Tuning a minibinder against a Kriegella receiver domain

The surface this minibinder covers includes a helix with exposed nonpolar side chains and the edge of a neighbouring beta sheet. It belongs to a response regulator receiver domain-containing protein from Kriegella. Every structure and binding outcome here comes from computation rather than experiment.

Target sequence: MKSVVYIIDDNMVSEFATKMVLQQSSIACDIFSFDNAEIGLENFVDSIKKGKNIPDVILLDLNMPGMDGWDFLAQLKTIAYPKNKIAIYVLSTFTSAKTREKARSHELVAGLFERPLSKINAESILSEKTD

Starting binder: PPRRGPGQYRISWPYPGMTKAEQKAALIREFQELAAEYPEEIAEEYGLDVEEVRREAPNDAWVWRVIQQ

Predicted complex (target, then binder):
């Protein structure tokens, strides 16, 4: 099964590390990387509109300048899309109890992972795109 | 180096049109470019000493071991 994966992360090093872990999995995927949450959102909306390259998984960094990861999620709430077919995971270098609870209670968020993303978690993400 | 724009793709192994050796070399070069520009961030991401990163990043075998951790 071939997954379409978005990486939304303004940091080139962490984006590379995430990409590498995904590429080492046994599960084929096409990766779209965006260094700006606004551009990522634009491409998401366009993919829904055109019915092409709709992401199965979005890997979303929380800490970005301008539109941050939480702002991205707030914008997604205003968009009609097949929520049950798109799994959104947030990635963070700091996992406070407040951040974990916010992610756990967020209707759009399938999970939260601390950076760096592990091979085991990458395999799990690609194997189970929806609950 | 400038970040990639929207629409860039990666296909997992085997990558059509590229041997495994060619893809490995491309990944090593990408790491080396990042390490040259952002050695502190590389060190933090991979749990390394920054001076080790600066010294060893030109070494392809070292880079490959780091990438595969």
């Amino acid at each position: 099964m071939k997954s379409v994966v978005y990486i939304i992360d303004d940091n080139m090093v962490s984006e590379f590390a995430t990409k590498m872990v995904l590429q080492q999995s046994s599960i084929a995927c096409d990766i779209f990387s965006f260094d700006n949450a606004e551009i990522g959102l634009e491409n998401f909306v366009d993919s829904i509109k055109k019915g092409k390259n709709i992401p199965d998984v979005i890997l979303l960094d929380l800490n970005m300048p301008g539109m941050d990861g939480w702002d991205f999620l707030a914008q997604l709430k205003t968009i009609a899309y097949p929520k049950n077919k798109i799994a959104i995971y947030v990635l963070s270098t700091f996992t406070s109890a407040k951040t974990r609870e916010k992610a756990r209670s967020h209707e759009l968020v399938a999970g939260l992972f601390e950076r760096p993303l592990s091979k085991i978690n990458a395999e799990s993400i690609l194997s189970e795109k929806t609950d | 180096p400038p970040r990639r724009g929207p629409g860039q793709y990666r296909i997992s192994w085997p990558y059509p049109g590229m041997t495994k050796a060619e893809q490995k070399a491309a990944l090593i070069r990408e790491f080396q470019e990042l390490a040259a520009e952002y050695p502190e961030e590389i060190a933090e991401e991979y749990g390394l000493d920054v001076e080790e990163v600066r010294r060893e990043a030109p070494n392809d075998a070292w880079v490959w071991r780091v990438i595969q951790q």

Each variant is made from the template, the best design so far, and compared with it. Residues belong to the binder unless marked as the target's.

Problem: What do I11M, in the binder's strand, and E45L, in its second helix, achieve?

Solution: Computed binding stays about level, so the template stands. Met11 only grazes target Ile31 and Phe32. Leu45 keeps glutamate's contacts with target Val13 and Ala17 and trades target Ser14 for Pro116, while the binder shifts position.

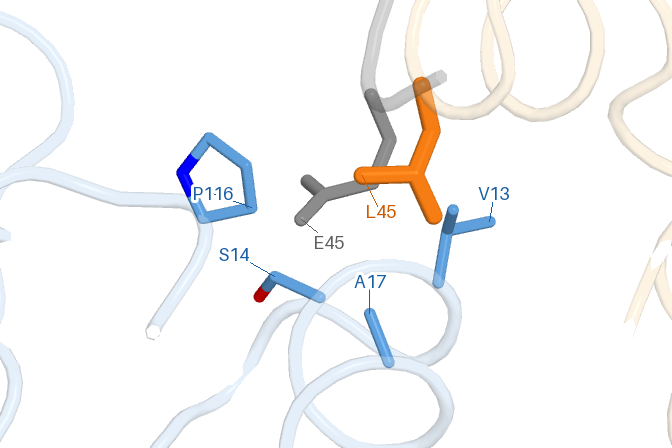
E45L beside target Val13, Ser14, Ala17 and Pro116, with the old side chain gray, the new one orange and target residues blue. Here and below, any dashes link polar atoms that lie close in one sampled model; the description keeps to bonds found in a majority of the models.

Problem: What follows from R3Q, in the opening loop, and I67R, in the fourth helix?

Solution: Computed binding goes down sharply. Arg3 only brushes the target, but Ile67 rests on target Phe16 and Met20, a nonpolar patch that probably resists a charge. The variant cannot be placed reliably, so its contacts are unknown.

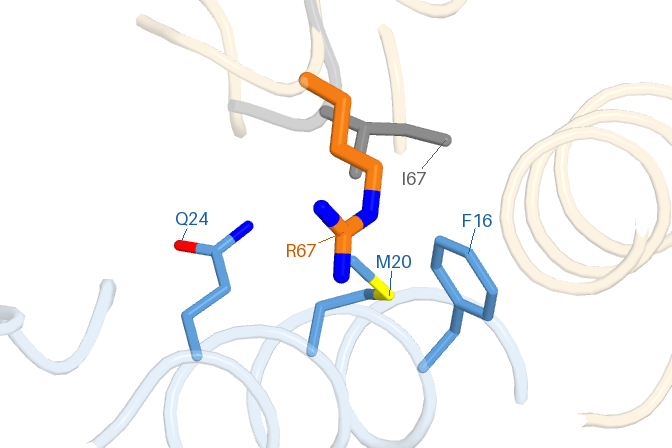
I67R overlaid on the template's pose, near target Phe16, Met20 and Gln24.

Problem: How do E30K, in the first helix, and Q68E, in the fourth, fare?

Solution: They are expected to hurt. Lys30 still touches target Phe16 but loses glutamate's salt bridge to target Lys19, and position 68 loses its backbone hydrogen bond to target Lys119. Either loss could matter.

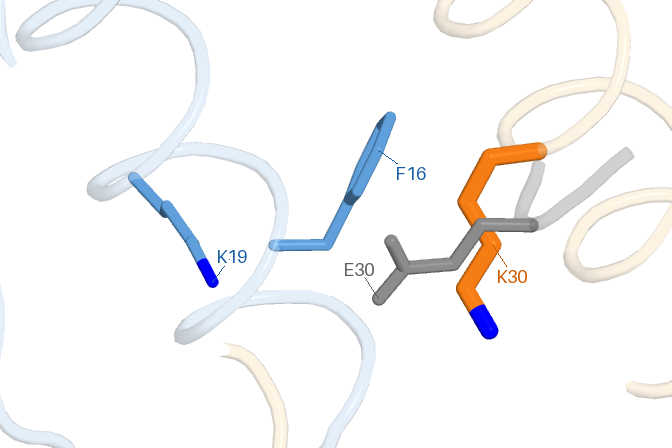
E30K with target Phe16 and Lys19.

Problem: What about K24R, in the first helix, with Y46F, in the second?

Solution: Computed binding goes up, and this variant becomes the template. Tyr46 skims target Phe16 and Ala17, whereas Phe46, lacking the hydroxyl, settles against both and against target Met20. Position 24 has no lasting contact either way, so the added packing is a plausible cause, though not an isolated one.

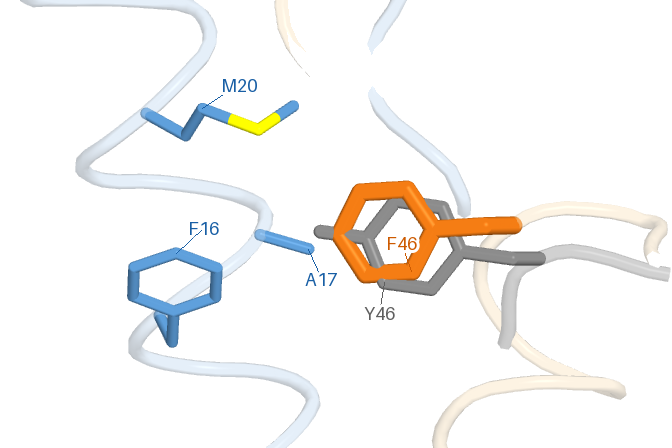
Y46F with target Phe16, Ala17 and Met20.

Problem: What if L34F enters the first helix while F46Y restores the tyrosine?

Solution: The pair is expected to help, and both mutations are carried forward. Phe34 covers target Met12, Val13 and Phe16 as leucine does, while Tyr46 retains only target Ala17. Elsewhere, Pro14 gains a backbone hydrogen bond to target Lys2. The broader ring at 34 may fill the nonpolar patch well enough to outweigh the packing lost at 46.

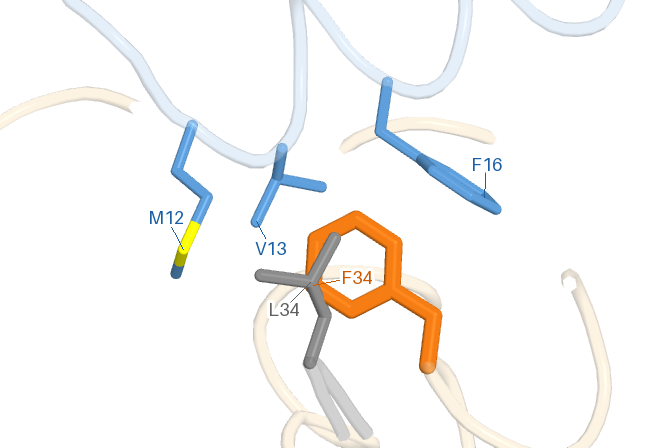
L34F with target Met12, Val13 and Phe16.

Problem: How does the first helix take E30I and F34K?

Solution: Computed binding goes far down, and no dependable pose emerges. The mutations remove Glu30's salt bridge to target Lys19 and replace the ring over target Met12, Val13 and Phe16 with a charge. Both plausibly contribute.

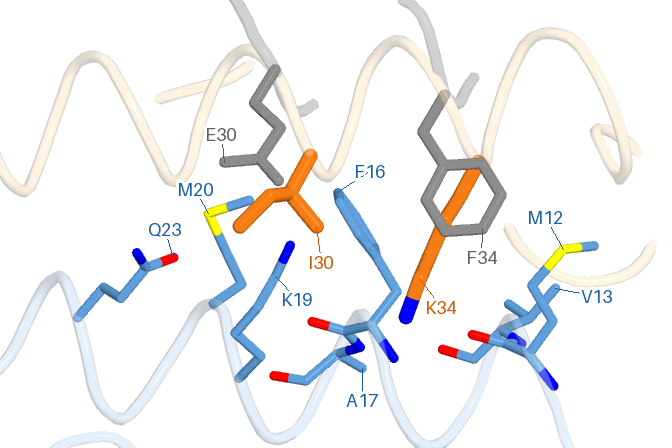
E30I and F34K overlaid on the template's pose, with target residues including Met12, Val13, Phe16 and Lys19.

Problem: What happens with W13L, in the strand, and I42T, in the second helix?

Solution: They are expected to hurt badly. Leu13 keeps the backbone pairing with target Cys29 and packs nearby, but lacks tryptophan's hydrogen bonds to target Lys2 and Gln23. The smaller, more polar Thr42 gives up isoleucine's contact with target Phe16. The new packing apparently cannot compensate.

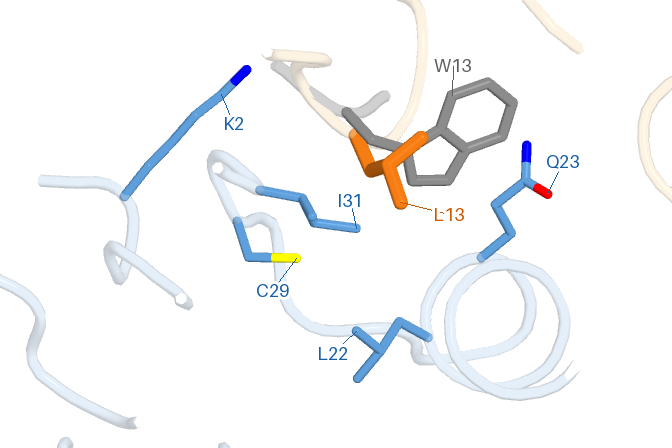
W13L with target Lys2, Leu22, Gln23, Cys29 and Ile31.

Problem: What do the loop mutations R4T and Y38A do?

Solution: Computed binding goes down. Arg4's faint contacts disappear, and alanine cannot reach target Met12 as Tyr38 does. Losing the ring's firmer contact seems the likelier cause.

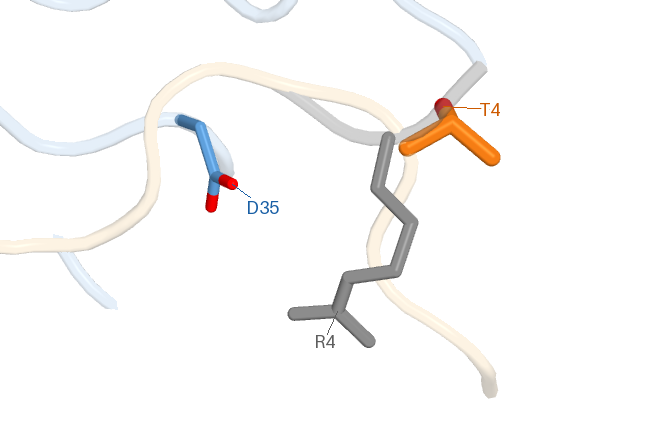
R4T with target Asp35.

Problem: How does R4A combine with L27F, in the first helix?

Solution: This variant is expected to hurt a great deal. Yet Phe27 meets target Met20, Gln23 and Gln24 just as leucine does, and position 4 remains marginal. Pro14 loses its hydrogen bond to target Lys2, perhaps because the bulkier ring nudges the binder, but the contacts leave the size of the drop unexplained.

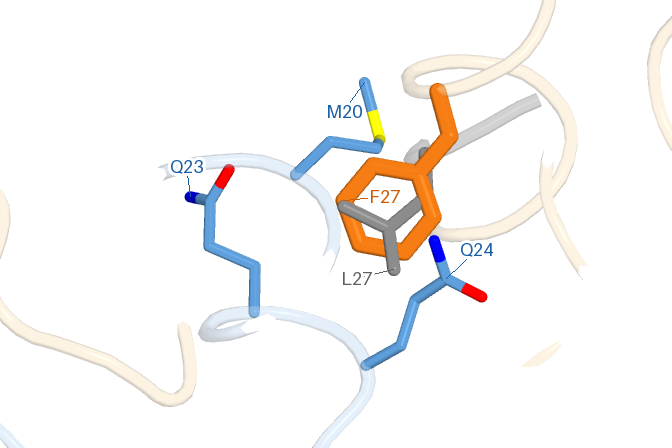
L27F with target Met20, Gln23 and Gln24.

Problem: What results from L27D and F31I, both in the first helix?

Solution: Computed binding goes down steeply, with no trustworthy placement of the binder. Aspartate brings a charge where Leu27 lies against target Met20, and isoleucine removes the ring that meets target Phe16. Either could disrupt this nonpolar face.

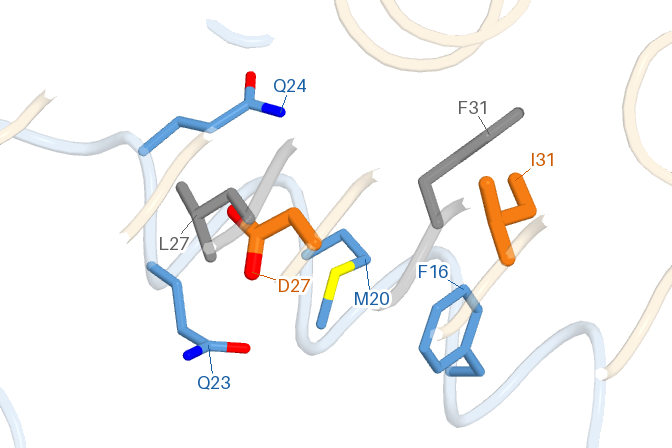
L27D and F31I with target Phe16, Met20, Gln23 and Gln24.

Problem: Where do I11K and F34S lead?

Solution: They are expected to hurt severely, and the pose is uncertain. Ile11 leans on target Lys19, so a lysine there may be repelled. Serine is probably too small and polar to replace Phe34 over target Met12, Val13 and Phe16.

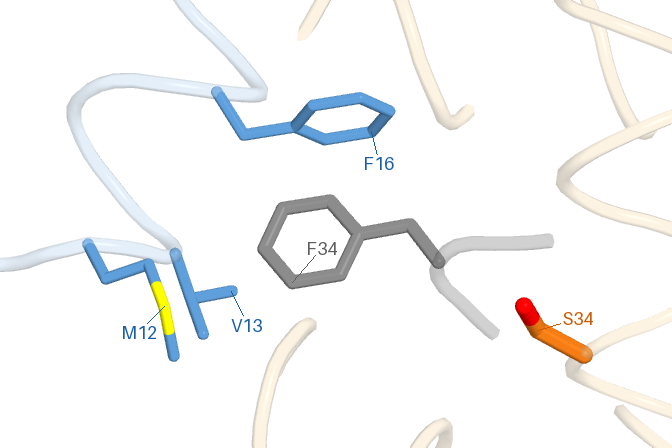
F34S overlaid on the template's pose, near target Met12, Val13 and Phe16.

Problem: What about Y15P, in the loop after the strand, and A26K, in the first helix?

Solution: Computed binding goes up, and both join the template. Neither position holds a contact with the target before or after. Elsewhere, Pro1 gains packing against target Met12 and Val13 and a backbone hydrogen bond to that methionine. Proline at 15 may stiffen its loop, but the contacts offer no direct explanation.

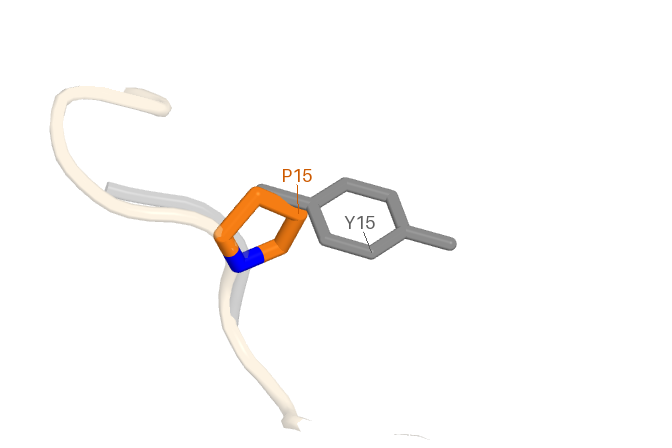
Y15P, with no target residue close enough to be drawn.

Problem: What is the effect of I11F with L27F?

Solution: Computed binding goes a long way down. Phe11 keeps the backbone pairing with target Ile31 but moves from target Lys19 to Gln23, and Glu30's salt bridge disappears. Phe27 keeps leucine's partners, while Pro14 again loses its bond to target Lys2. This repeat casts suspicion on the ring at 27, although it is never tested alone.

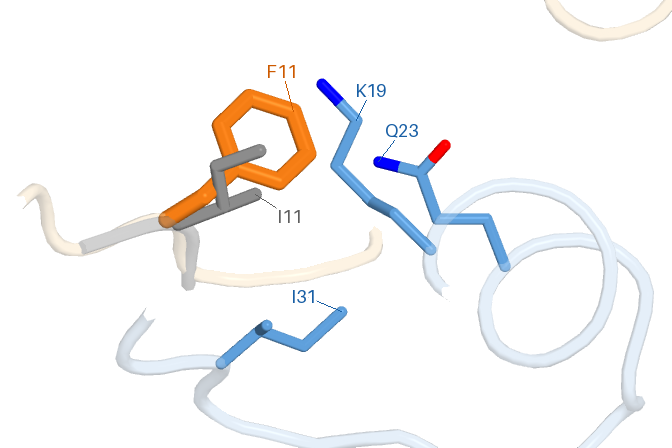
I11F with target Lys19, Gln23 and Ile31.

Problem: And if the same positions receive I11S and L27Q?

Solution: These are expected to hurt. Ser11 preserves the backbone pairing but no longer lies against target Lys19. Gln27 stays on target Met20 and forms a hydrogen bond to target Gln24 in place of leucine's wider packing. Pro1 also loses its backbone bond to target Met12, which may add to the cost.

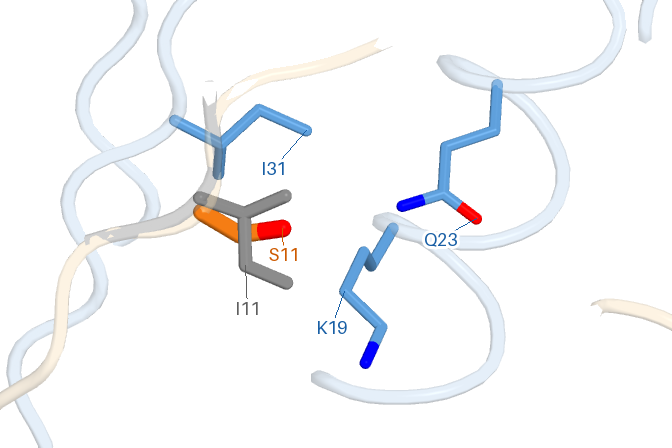
I11S with target Lys19, Gln23 and Ile31.

Problem: How do P2A, in the opening loop, and W13V perform?

Solution: With this pair, computed binding goes down. Position 2 hardly meets the target either way. Val13 keeps the pairing with target Cys29 but has no ring NH to donate to the backbone of target Gln23. As in the Leu13 variant, Ser12 loses its hydrogen bond to target Lys2, suggesting that tryptophan helps seat this end of the strand.

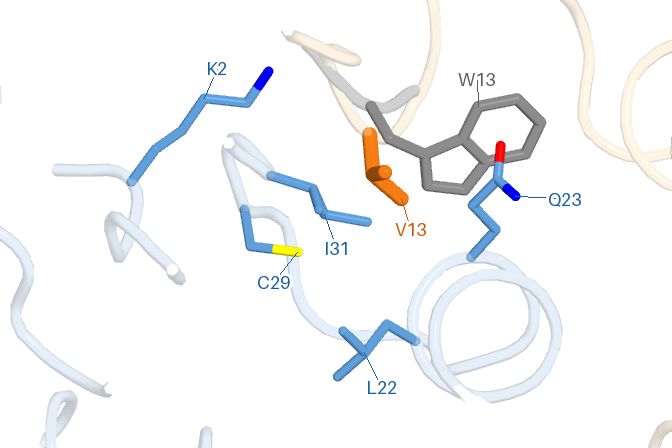
W13V with target Lys2, Leu22, Gln23, Cys29 and Ile31.

Problem: What comes of I11P with F34L?

Solution: The combination is expected to hurt greatly. Pro11 loses isoleucine's contacts with target Lys19 and Ile31, the binder shifts, and Arg3 sheds hydrogen bonds. Leu34 keeps phenylalanine's partners. Proline is the stronger suspect because it lacks the backbone NH used in strand pairing.

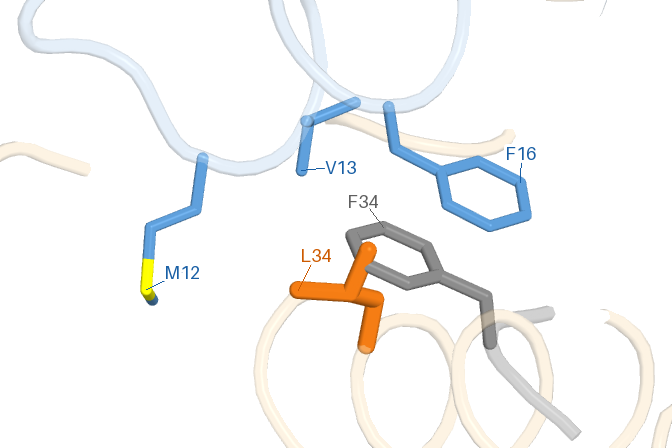
F34L with target Met12, Val13 and Phe16.

Problem: What do I42F and Q69K, at the binder's tail, bring?

Solution: Computed binding goes down. Phe42 touches target Phe16 as isoleucine does, and Lys69 keeps the backbone bond to target Lys119, but Ile67 loses its bond to target Gln24. Crowding at 42 or like charges at the tail are possible causes that the contacts do not settle.

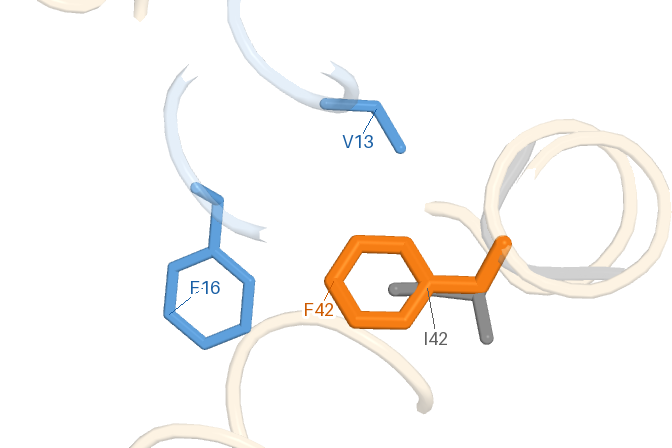
I42F with target Val13 and Phe16.

The best design overall carries Y15P, K24R, A26K and L34F. Its computed binding is far above that of the starting binder, and its interface is predicted with confidence.

Final binder: PPRRGPGQYRISWPPPGMTKAEQRAKLIREFQEFAAEYPEEIAEEYGLDVEEVRREAPNDAWVWRVIQQ

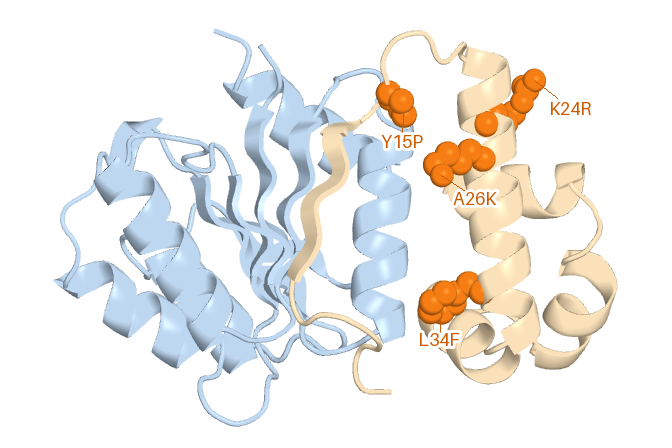
The whole final complex, with the target pale blue, the binder pale orange and side chains that differ from the start as orange spheres.

The predictions favor a binder that covers the target's exposed helix with nonpolar side chains. Phe34 lies over target Met12, Val13 and Phe16, supported by Phe31, Tyr38 and Ile42, while the aliphatic Leu27 and Ile67 cover target Met20. Beside this patch, an acidic side chain at 30 pairs with target Lys19.

They also favor a strand that extends the target's sheet, with the backbones of Tyr9, Ile11 and Trp13 bonded to target Ser33, Ile31 and Cys29. A medium-sized nonpolar side chain appears to suit position 11, and tryptophan at 13 offers a hydrogen bond as well as bulk. In the opening loop, Pro1 and Arg3 add hydrogen bonds around target Asp10 and Met12.

Since mutations come in pairs, individual effects remain inferences. With that caution, the predictions argue against charges at 27, 34 or 67, small or polar replacements at 34, 38 or 42, phenylalanine at 11, 27 or 42, proline, lysine or serine at 11, and giving up Trp13 or Glu30.